Student: The starting design is an 85-residue minibinder: SLYLSEEEVREKVELLARLEESELIRFIYDEKNGIVEFEIRDPKGLKPKYLSDRDLEDFAREFAENGSVRFDKRKRSYIIRAYRN

Its target is a DUF2007 domain-containing protein from Flavobacteriaceae: MMKEHIKIFTGTSILVNRLAYLLDQINIPSIIKDDRESGRLAGFGTFGDSSELHIFNTDLEQATNVIENFQKEIKK

Predicted complex (target, then binder):
């Protein structure tokens, strides 16, 4: 199977970082794509959903319960 | 002006506290002066990799033009402030 990163969540940096932490606890590495380091999104867009979390597609099955539970928690 | 109502800000701040397993110990919403300030005690899960001072400042910027954060060593708490120019 060819490994590639897929986007599993978009949100604020706080939310993205929290989900990354939860995935790390079950040994799933992730990549945060956050244009704050460039400064360009902060200068042109609104704050909020500027961060994305990506994992390897081969980890999606293991990650699904964590992602779904997290999404339920943030809706409260 | 502040970007969000007090209720909307409180909801987001309480969510942060719940997600980080932390205690919200102070909350100030001052629409007249354009200031939101809140204090969360020693939030679990705040680590250099996952939640930095910049992340907390960016969270504050959801509420106003400027964000700042400082840490109170005695209370082991973060004080986060959003304010207009």
């Amino acid at each position: 199977m060819m490994k590639e990163h897929i986007k599993i969540f978009t949100g604020t940096s706080i939310l993205v970082n929290r989900l990354a932490y939860l995935l790390d606890q079950i040994n799933i590495p992730s990549i945060i794509k956050d244009d704050r380091e460039s400064g360009r999104l902060a200068g042109f867009g609104t704050f909020g959903d500027s961060s994305e979390l990506h994992i390897f597609n081969t980890d999606l099955e293991q990650a699904t319960n964590v992602i779904e539970n997290f999404q339920k928690e943030i809706k409260k | 002006s502040l970007y969000l109502s007090e209720e909307e800000v409180r909801e987001k701040v309480e969510l942060l506290a719940r997600l980080e397993e932390s205690e919200l110990i102070r909350f100030i919403y001052d629409e007249k002066n354009g200031i939101v300030e809140f204090e969360i005690r020693d939030p679990k899960g705040l680590k250099p990799k996952y939640l930095s001072d910049r992340d907390l400042e960016d969270f504050a910027r959801e509420f106003a033009e400027n964000g700042s954060v400082r840490f109170d060593k005695r209370k082991r708490s973060y004080i986060i402030r959003a304010y207009r120019n």

How does the binder sit?

Tutor: Every structure and outcome here is computed rather than measured, so real binding may differ. On the binder's first helix, Leu15 and Leu19 rest against target Ile74, while Glu20 forms a salt bridge with target Arg18. Binder Leu16, Leu51 and Phe59 gather around target Ile14. From the second helix, Tyr50 lies against target Ala20, Tyr21 and Asp24. On the third, Asp55 and Asp58 pair with target Arg36.

Student: What do the binder changes E20R, K44D, D55E and D58Y do in round one?

Tutor: The variant is predicted to bind worse, so the starting design stays the incumbent. Arg20 puts a positive charge where glutamate paired with target Arg18, and Tyr58 gives up the charge that met target Arg36. Either could hurt, but the variant has no reliable placement to confirm it.

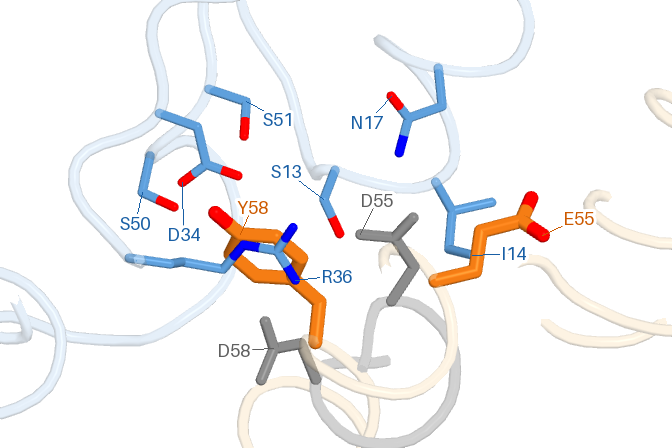
D58Y and D55E near target Ser13, Asn17 and Arg36, with old side chains gray, new ones orange and target residues blue. These views use one predicted model apiece and draw its polar contacts as dashes; only those that persist from model to model count as bonds in the text.

Student: How does L16N fare alone?

Tutor: It underperforms in silico, with no dependable binding arrangement. Leu16 lay against target Ile14, and polar asparagine is probably a poor partner for that hydrocarbon side chain.

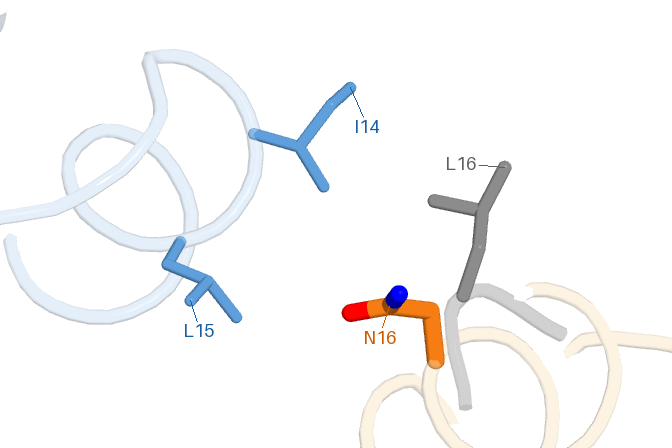
L16N beside target Ile14 and Leu15.

Student: What about R18W, L19Y, K47W and E62N?

Tutor: That set is computed to be unfavorable. Binder Arg18 hydrogen-bonded to the backbone of target Glu73, Leu19 met target Ile74, and Lys47 leaned on target Tyr21. Large rings may not fit there, though their placement is too uncertain to say.

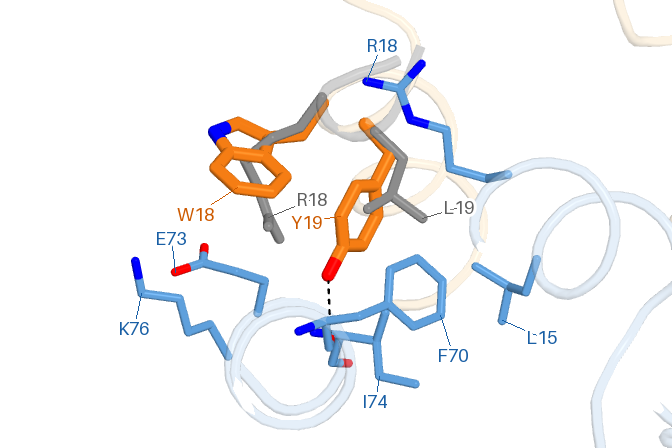
L19Y and R18W near target Arg18, Glu73 and Ile74.

Student: And L15G, L19P, L51R and D58E?

Tutor: This variant is predicted to bind worse and finds no convincing position. It loses leucines that covered target Ile74 and Ile14. Glycine and proline also tend to destabilize helices, so the first helix itself may suffer.

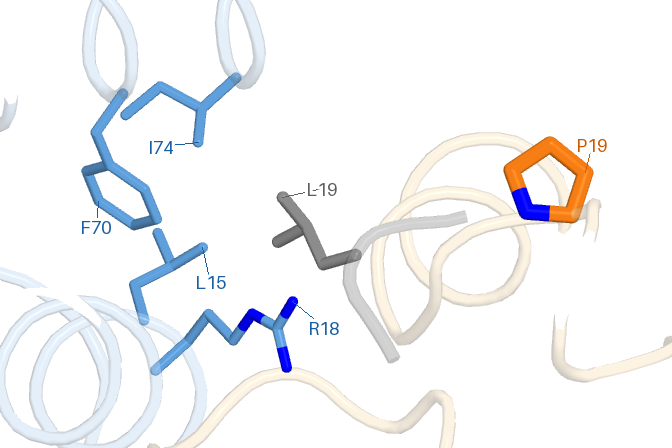
L19P near target Arg18, Phe70 and Ile74.

Student: Round five tries F59R. What happens?

Tutor: It underperforms in silico, leaving the complex poorly defined. Phe59, on the third helix, pressed against target Ile14. Together with L16N, this suggests that Ile14 needs nonpolar neighbors.

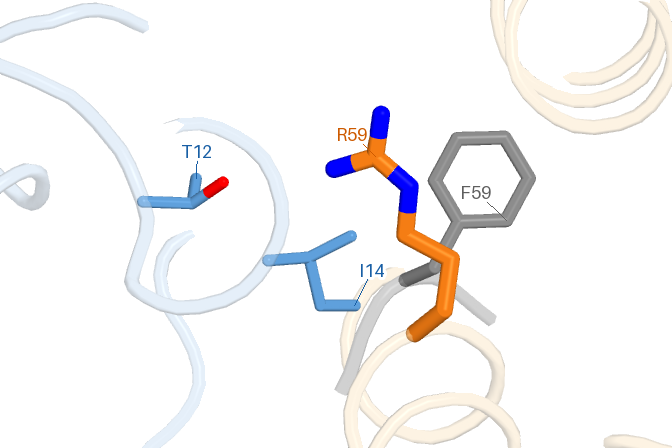
F59R beside target Thr12 and Ile14.

Student: What comes of L19F, E21L, L51A and D55M?

Tutor: Together they are computed to be unfavorable. Alanine offers target Ile14 less surface than Leu51 did, and methionine cannot reproduce Asp55's hydrogen bond to target Asn17 or salt bridge to target Arg36. Without a trustworthy structure, those remain possible causes.

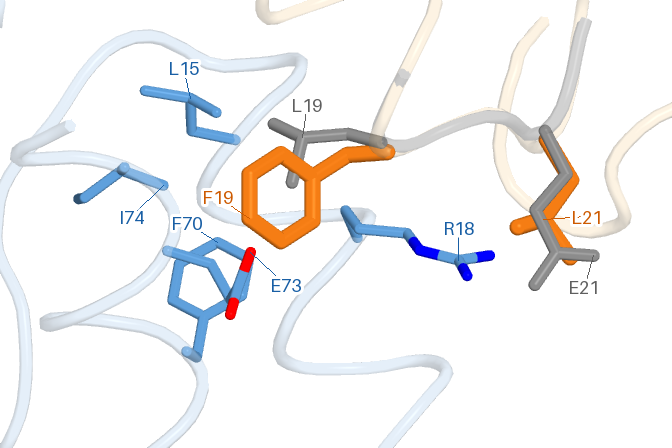
L19F and E21L near target Arg18, Glu73 and Ile74.

Student: How about L15F, E20F and D58N?

Tutor: This design is predicted to bind better and becomes the incumbent. The binder shifts: Phe20 trades the old salt bridge for packing against target Ile14, Asn17 and Arg18, and Asn58 leaves target Arg36 for target Phe47. Phe15 only grazes the target. Binder Leu19 now lies along target Arg18, while binder Glu21 and Leu46 reach target Tyr21. The broader packing may outweigh the lost charge pairs, but no single change can take the credit.

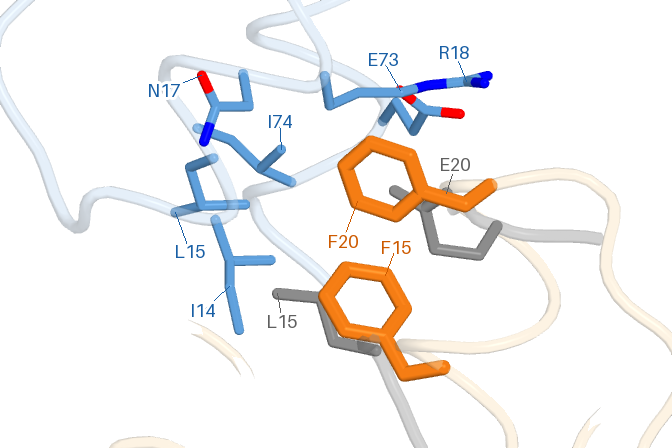
E20F and L15F near target Ile14, Asn17, Arg18 and Ile74.

Student: From there, what do L19A, K49N and Y50F do?

Tutor: They are computed to be strongly unfavorable, and no clear complex emerges. Lys49 formed a salt bridge with target Asp24, and Tyr50 hydrogen-bonded to it. Removing both the charge and the hydroxyl plausibly leaves that acid unpartnered, while Ala19 offers target Arg18 little packing.

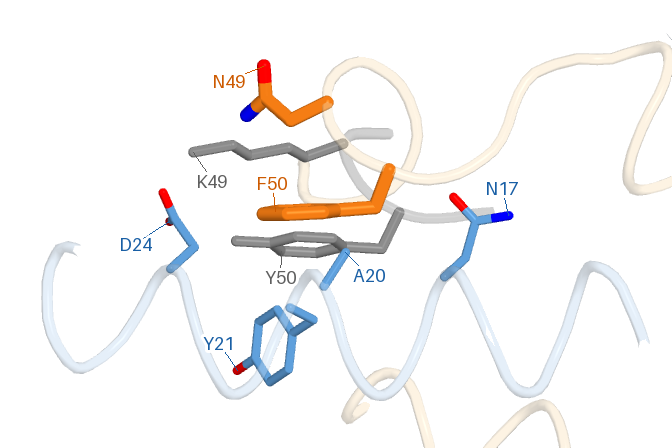
Y50F and K49N near target Asn17, Tyr21 and Asp24.

Student: Round nine brings L16F, R18E, E21L and E62W. The result?

Tutor: The variant is predicted to bind far worse. Binder Glu21, in a loop, paired with target Arg18 and hydrogen-bonded to target Tyr21, and leucine can do neither. Phe16 might also crowd target Ile14, but the new contacts cannot be read reliably.

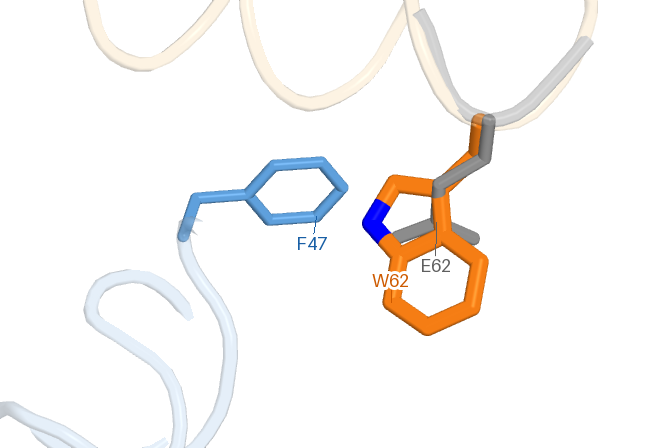
E62W beside target Phe47.

Student: What does K47M do by itself?

Tutor: It outperforms the incumbent in silico by a wide margin and is carried forward. Neither lysine nor methionine at this second-helix position holds a steady contact with the target. Elsewhere, Tyr50 gains packing on target Asn17 and Leu51 on target Ile14, while Phe20 leaves Ile14, Lys49 loses its salt bridge and Asp55 its hydrogen bond to Asn17. The effect seems indirect, and the contacts don't explain its size.

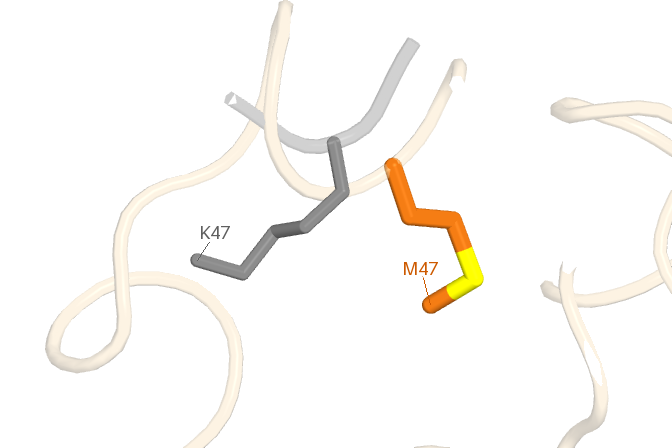
K47M, with no target residue close enough to draw.

Student: And V9T, G34A, R41K and F71Y?

Tutor: The combination is computed to be favorable, so all four join the incumbent. Position 9 is in the first helix and the others are in strands. None engages the target steadily before or after, so the interface offers no explanation.

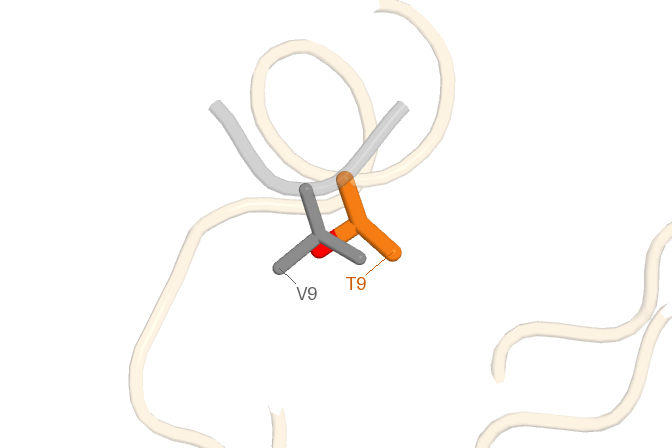
V9T, with no target residue near enough to show.

Student: What follows from F20D, E21W, L51N and R54Y?

Tutor: This set underperforms badly in silico, with no settled placement. Phe20 covered target Asn17 and Arg18, and Leu51, in a loop, covered target Ile14 and Asn17. Small polar replacements probably give up much of that packing.

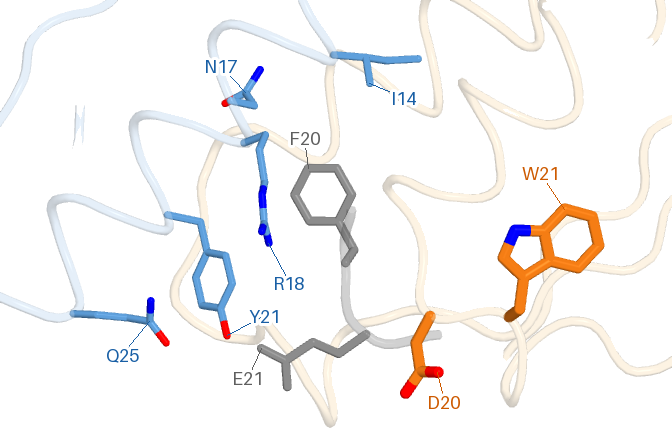
F20D and E21W near target Asn17, Arg18 and Tyr21.

Student: How do L19S, E21A and Y50L fare?

Tutor: The design is predicted to bind much worse. Its arrangement is uncertain, but all three side chains shrink, presumably costing Leu19's packing on target Arg18, Glu21's hydrogen bond to target Tyr21 and Tyr50's to target Asp24.

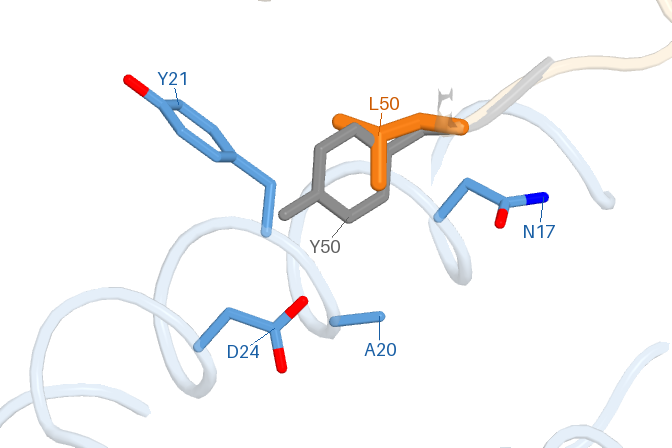
Y50L near target Asn17, Ala20, Tyr21 and Asp24.

Student: Round fourteen has E21G, K41Y, N58D and R74K. What then?

Tutor: These are computed to be highly unfavorable, giving no credible complex. Of the replaced residues, only Glu21 had a steady partner, target Tyr21. Glycine removes that side chain and may loosen the loop, though the other changes could contribute.

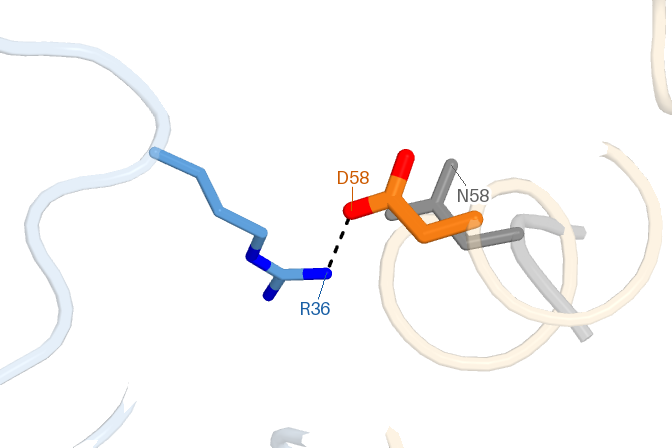
N58D beside target Arg36.

Student: What about E21V, L46W, L51H and R54W?

Tutor: They underperform heavily in silico. Glu21 and Leu46 both met target Tyr21, where valine loses the hydrogen bond and tryptophan may be too bulky. Histidine also puts polarity where Leu51 touched target Ile14. With the binder's position unresolved, these are inferences.

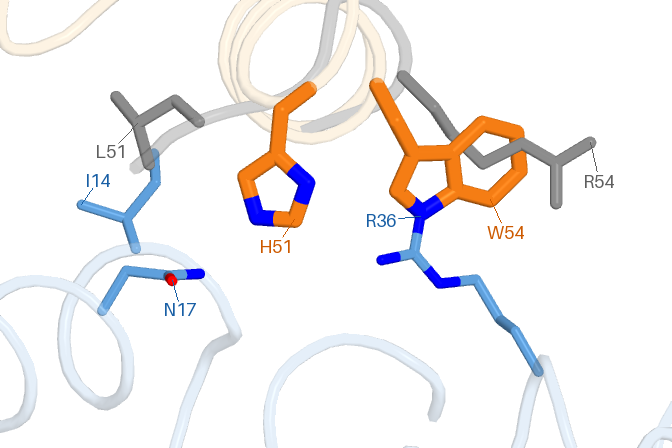
L51H and R54W near target Ile14, Asn17 and Arg36.

Student: And F15L, Y29F, D53R and R74E?

Tutor: This variant is predicted to bind far worse. Phe15 rests on target Ile74 in the incumbent, whereas Leu15 makes no lasting contact. Tyr50 also loses its packing on target Asn17, although Asp55 gains a hydrogen bond there. The ring's reach may matter, but the other three changes could act indirectly.

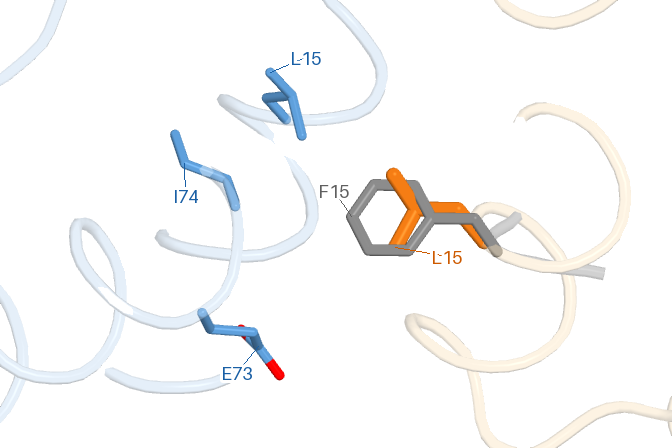
F15L near target Leu15, Glu73 and Ile74.

Student: What happens with F20Y, Y50N, L51N and D55Y?

Tutor: The set is computed to be very unfavorable, with no dependable fit. Asparagines at 50 and 51 probably cannot cover target Ile14, Asn17 and Tyr21 as the larger residues did. Tyr55 also replaces an acid that hydrogen-bonded to target Ser13 and paired with target Arg36.

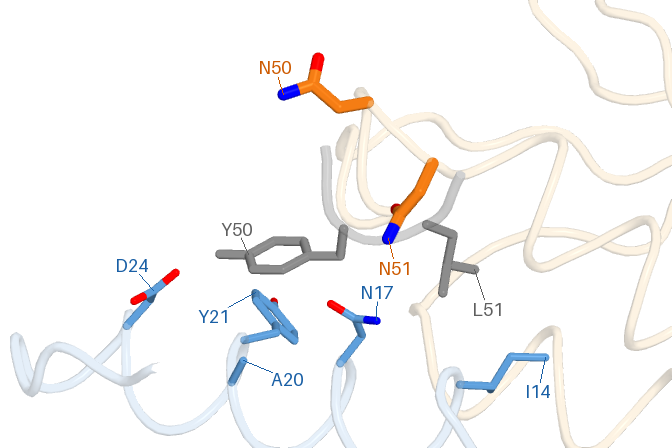
Y50N and L51N near target Ile14, Asn17, Tyr21 and Asp24.

Student: How about T9V, A34G, M47K and N58D?

Tutor: Restoring these starting residues makes the design underperform greatly in silico. None of the four positions had a steady target contact, yet the complex becomes uncertain. Losing Met47 is a plausible cause given round ten, although it isn't isolated here.

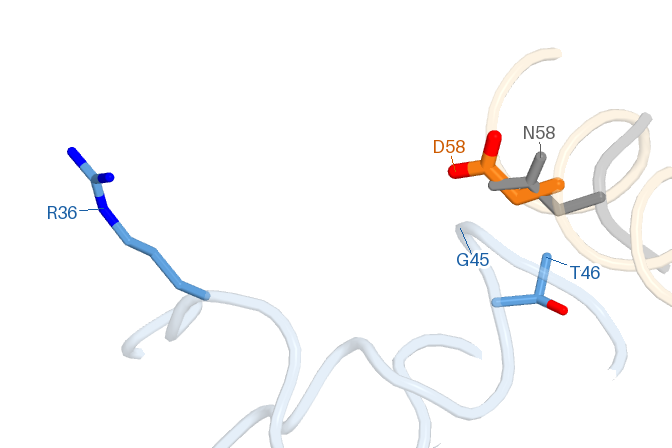
N58D near target Arg36, Gly45 and Thr46.

Student: What do L46I, P48M, A64G and G67A do?

Tutor: The result is predicted to bind better, and all four are kept. Ile46 sits against target Tyr21 as leucine did, the other three have no steady target partner, and Leu19 gains packing on target Glu73. Replacing proline may let the second helix adjust, but the contacts don't establish a cause.

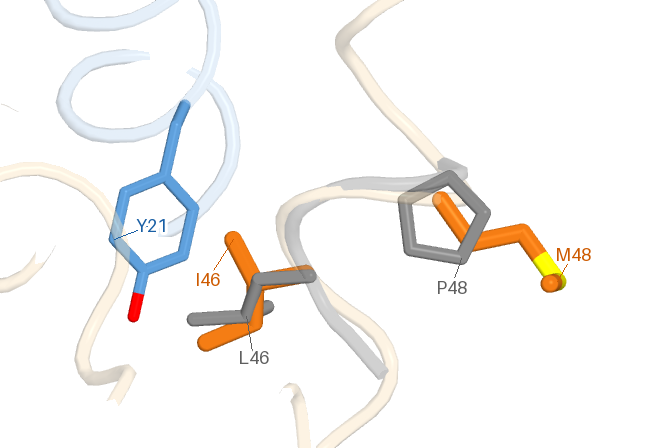
L46I and P48M near target Tyr21.

Student: Which design comes out best overall?

Tutor: That last one, predicted to bind far better than the start and with a confidently modelled interface: SLYLSEEETREKVEFLARLFESELIRFIYDEKNAIVEFEIKDPKGIMMKYLSDRDLENFAREFGENASVRYDKRKRSYIIRAYRN

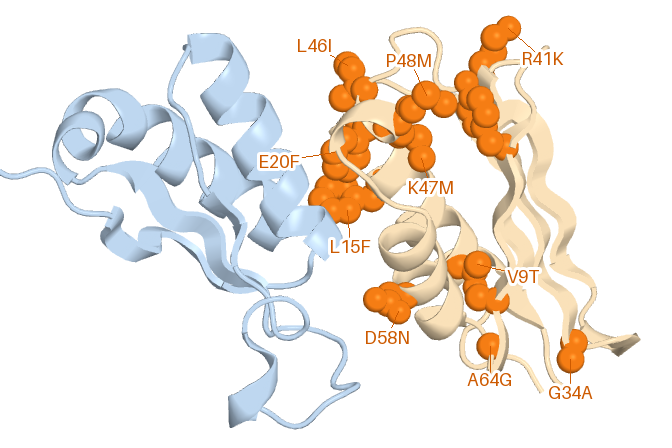
The final complex, with the target pale blue, the binder pale orange and side chains that differ from the start as orange spheres.

Student: So what does this target want from a binder?

Tutor: The predictions favor broad nonpolar packing along the target helix that carries Ile14 and Tyr21. Binder Leu16, Leu51 and Phe59 surround target Ile14, Leu19 and Phe20 lie along target Arg18, and Ile46 meets target Tyr21. Nearby, aromatic Phe15 reaches target Ile74. Polar side chains add hydrogen bonds: binder Tyr50 to target Asp24, Glu21 to target Tyr21, and Asp55 to target Ser13. Methionine is favored over lysine at binder position 47, despite making no steady contact.

The clearest thing to avoid is a polar or charged residue at 16 or 59, where single changes underperform in silico. Less certainly, since the changes come in groups, the predictions also disfavor shrinking the packing residues or replacing Glu21, Tyr50, Leu51 or Asp55.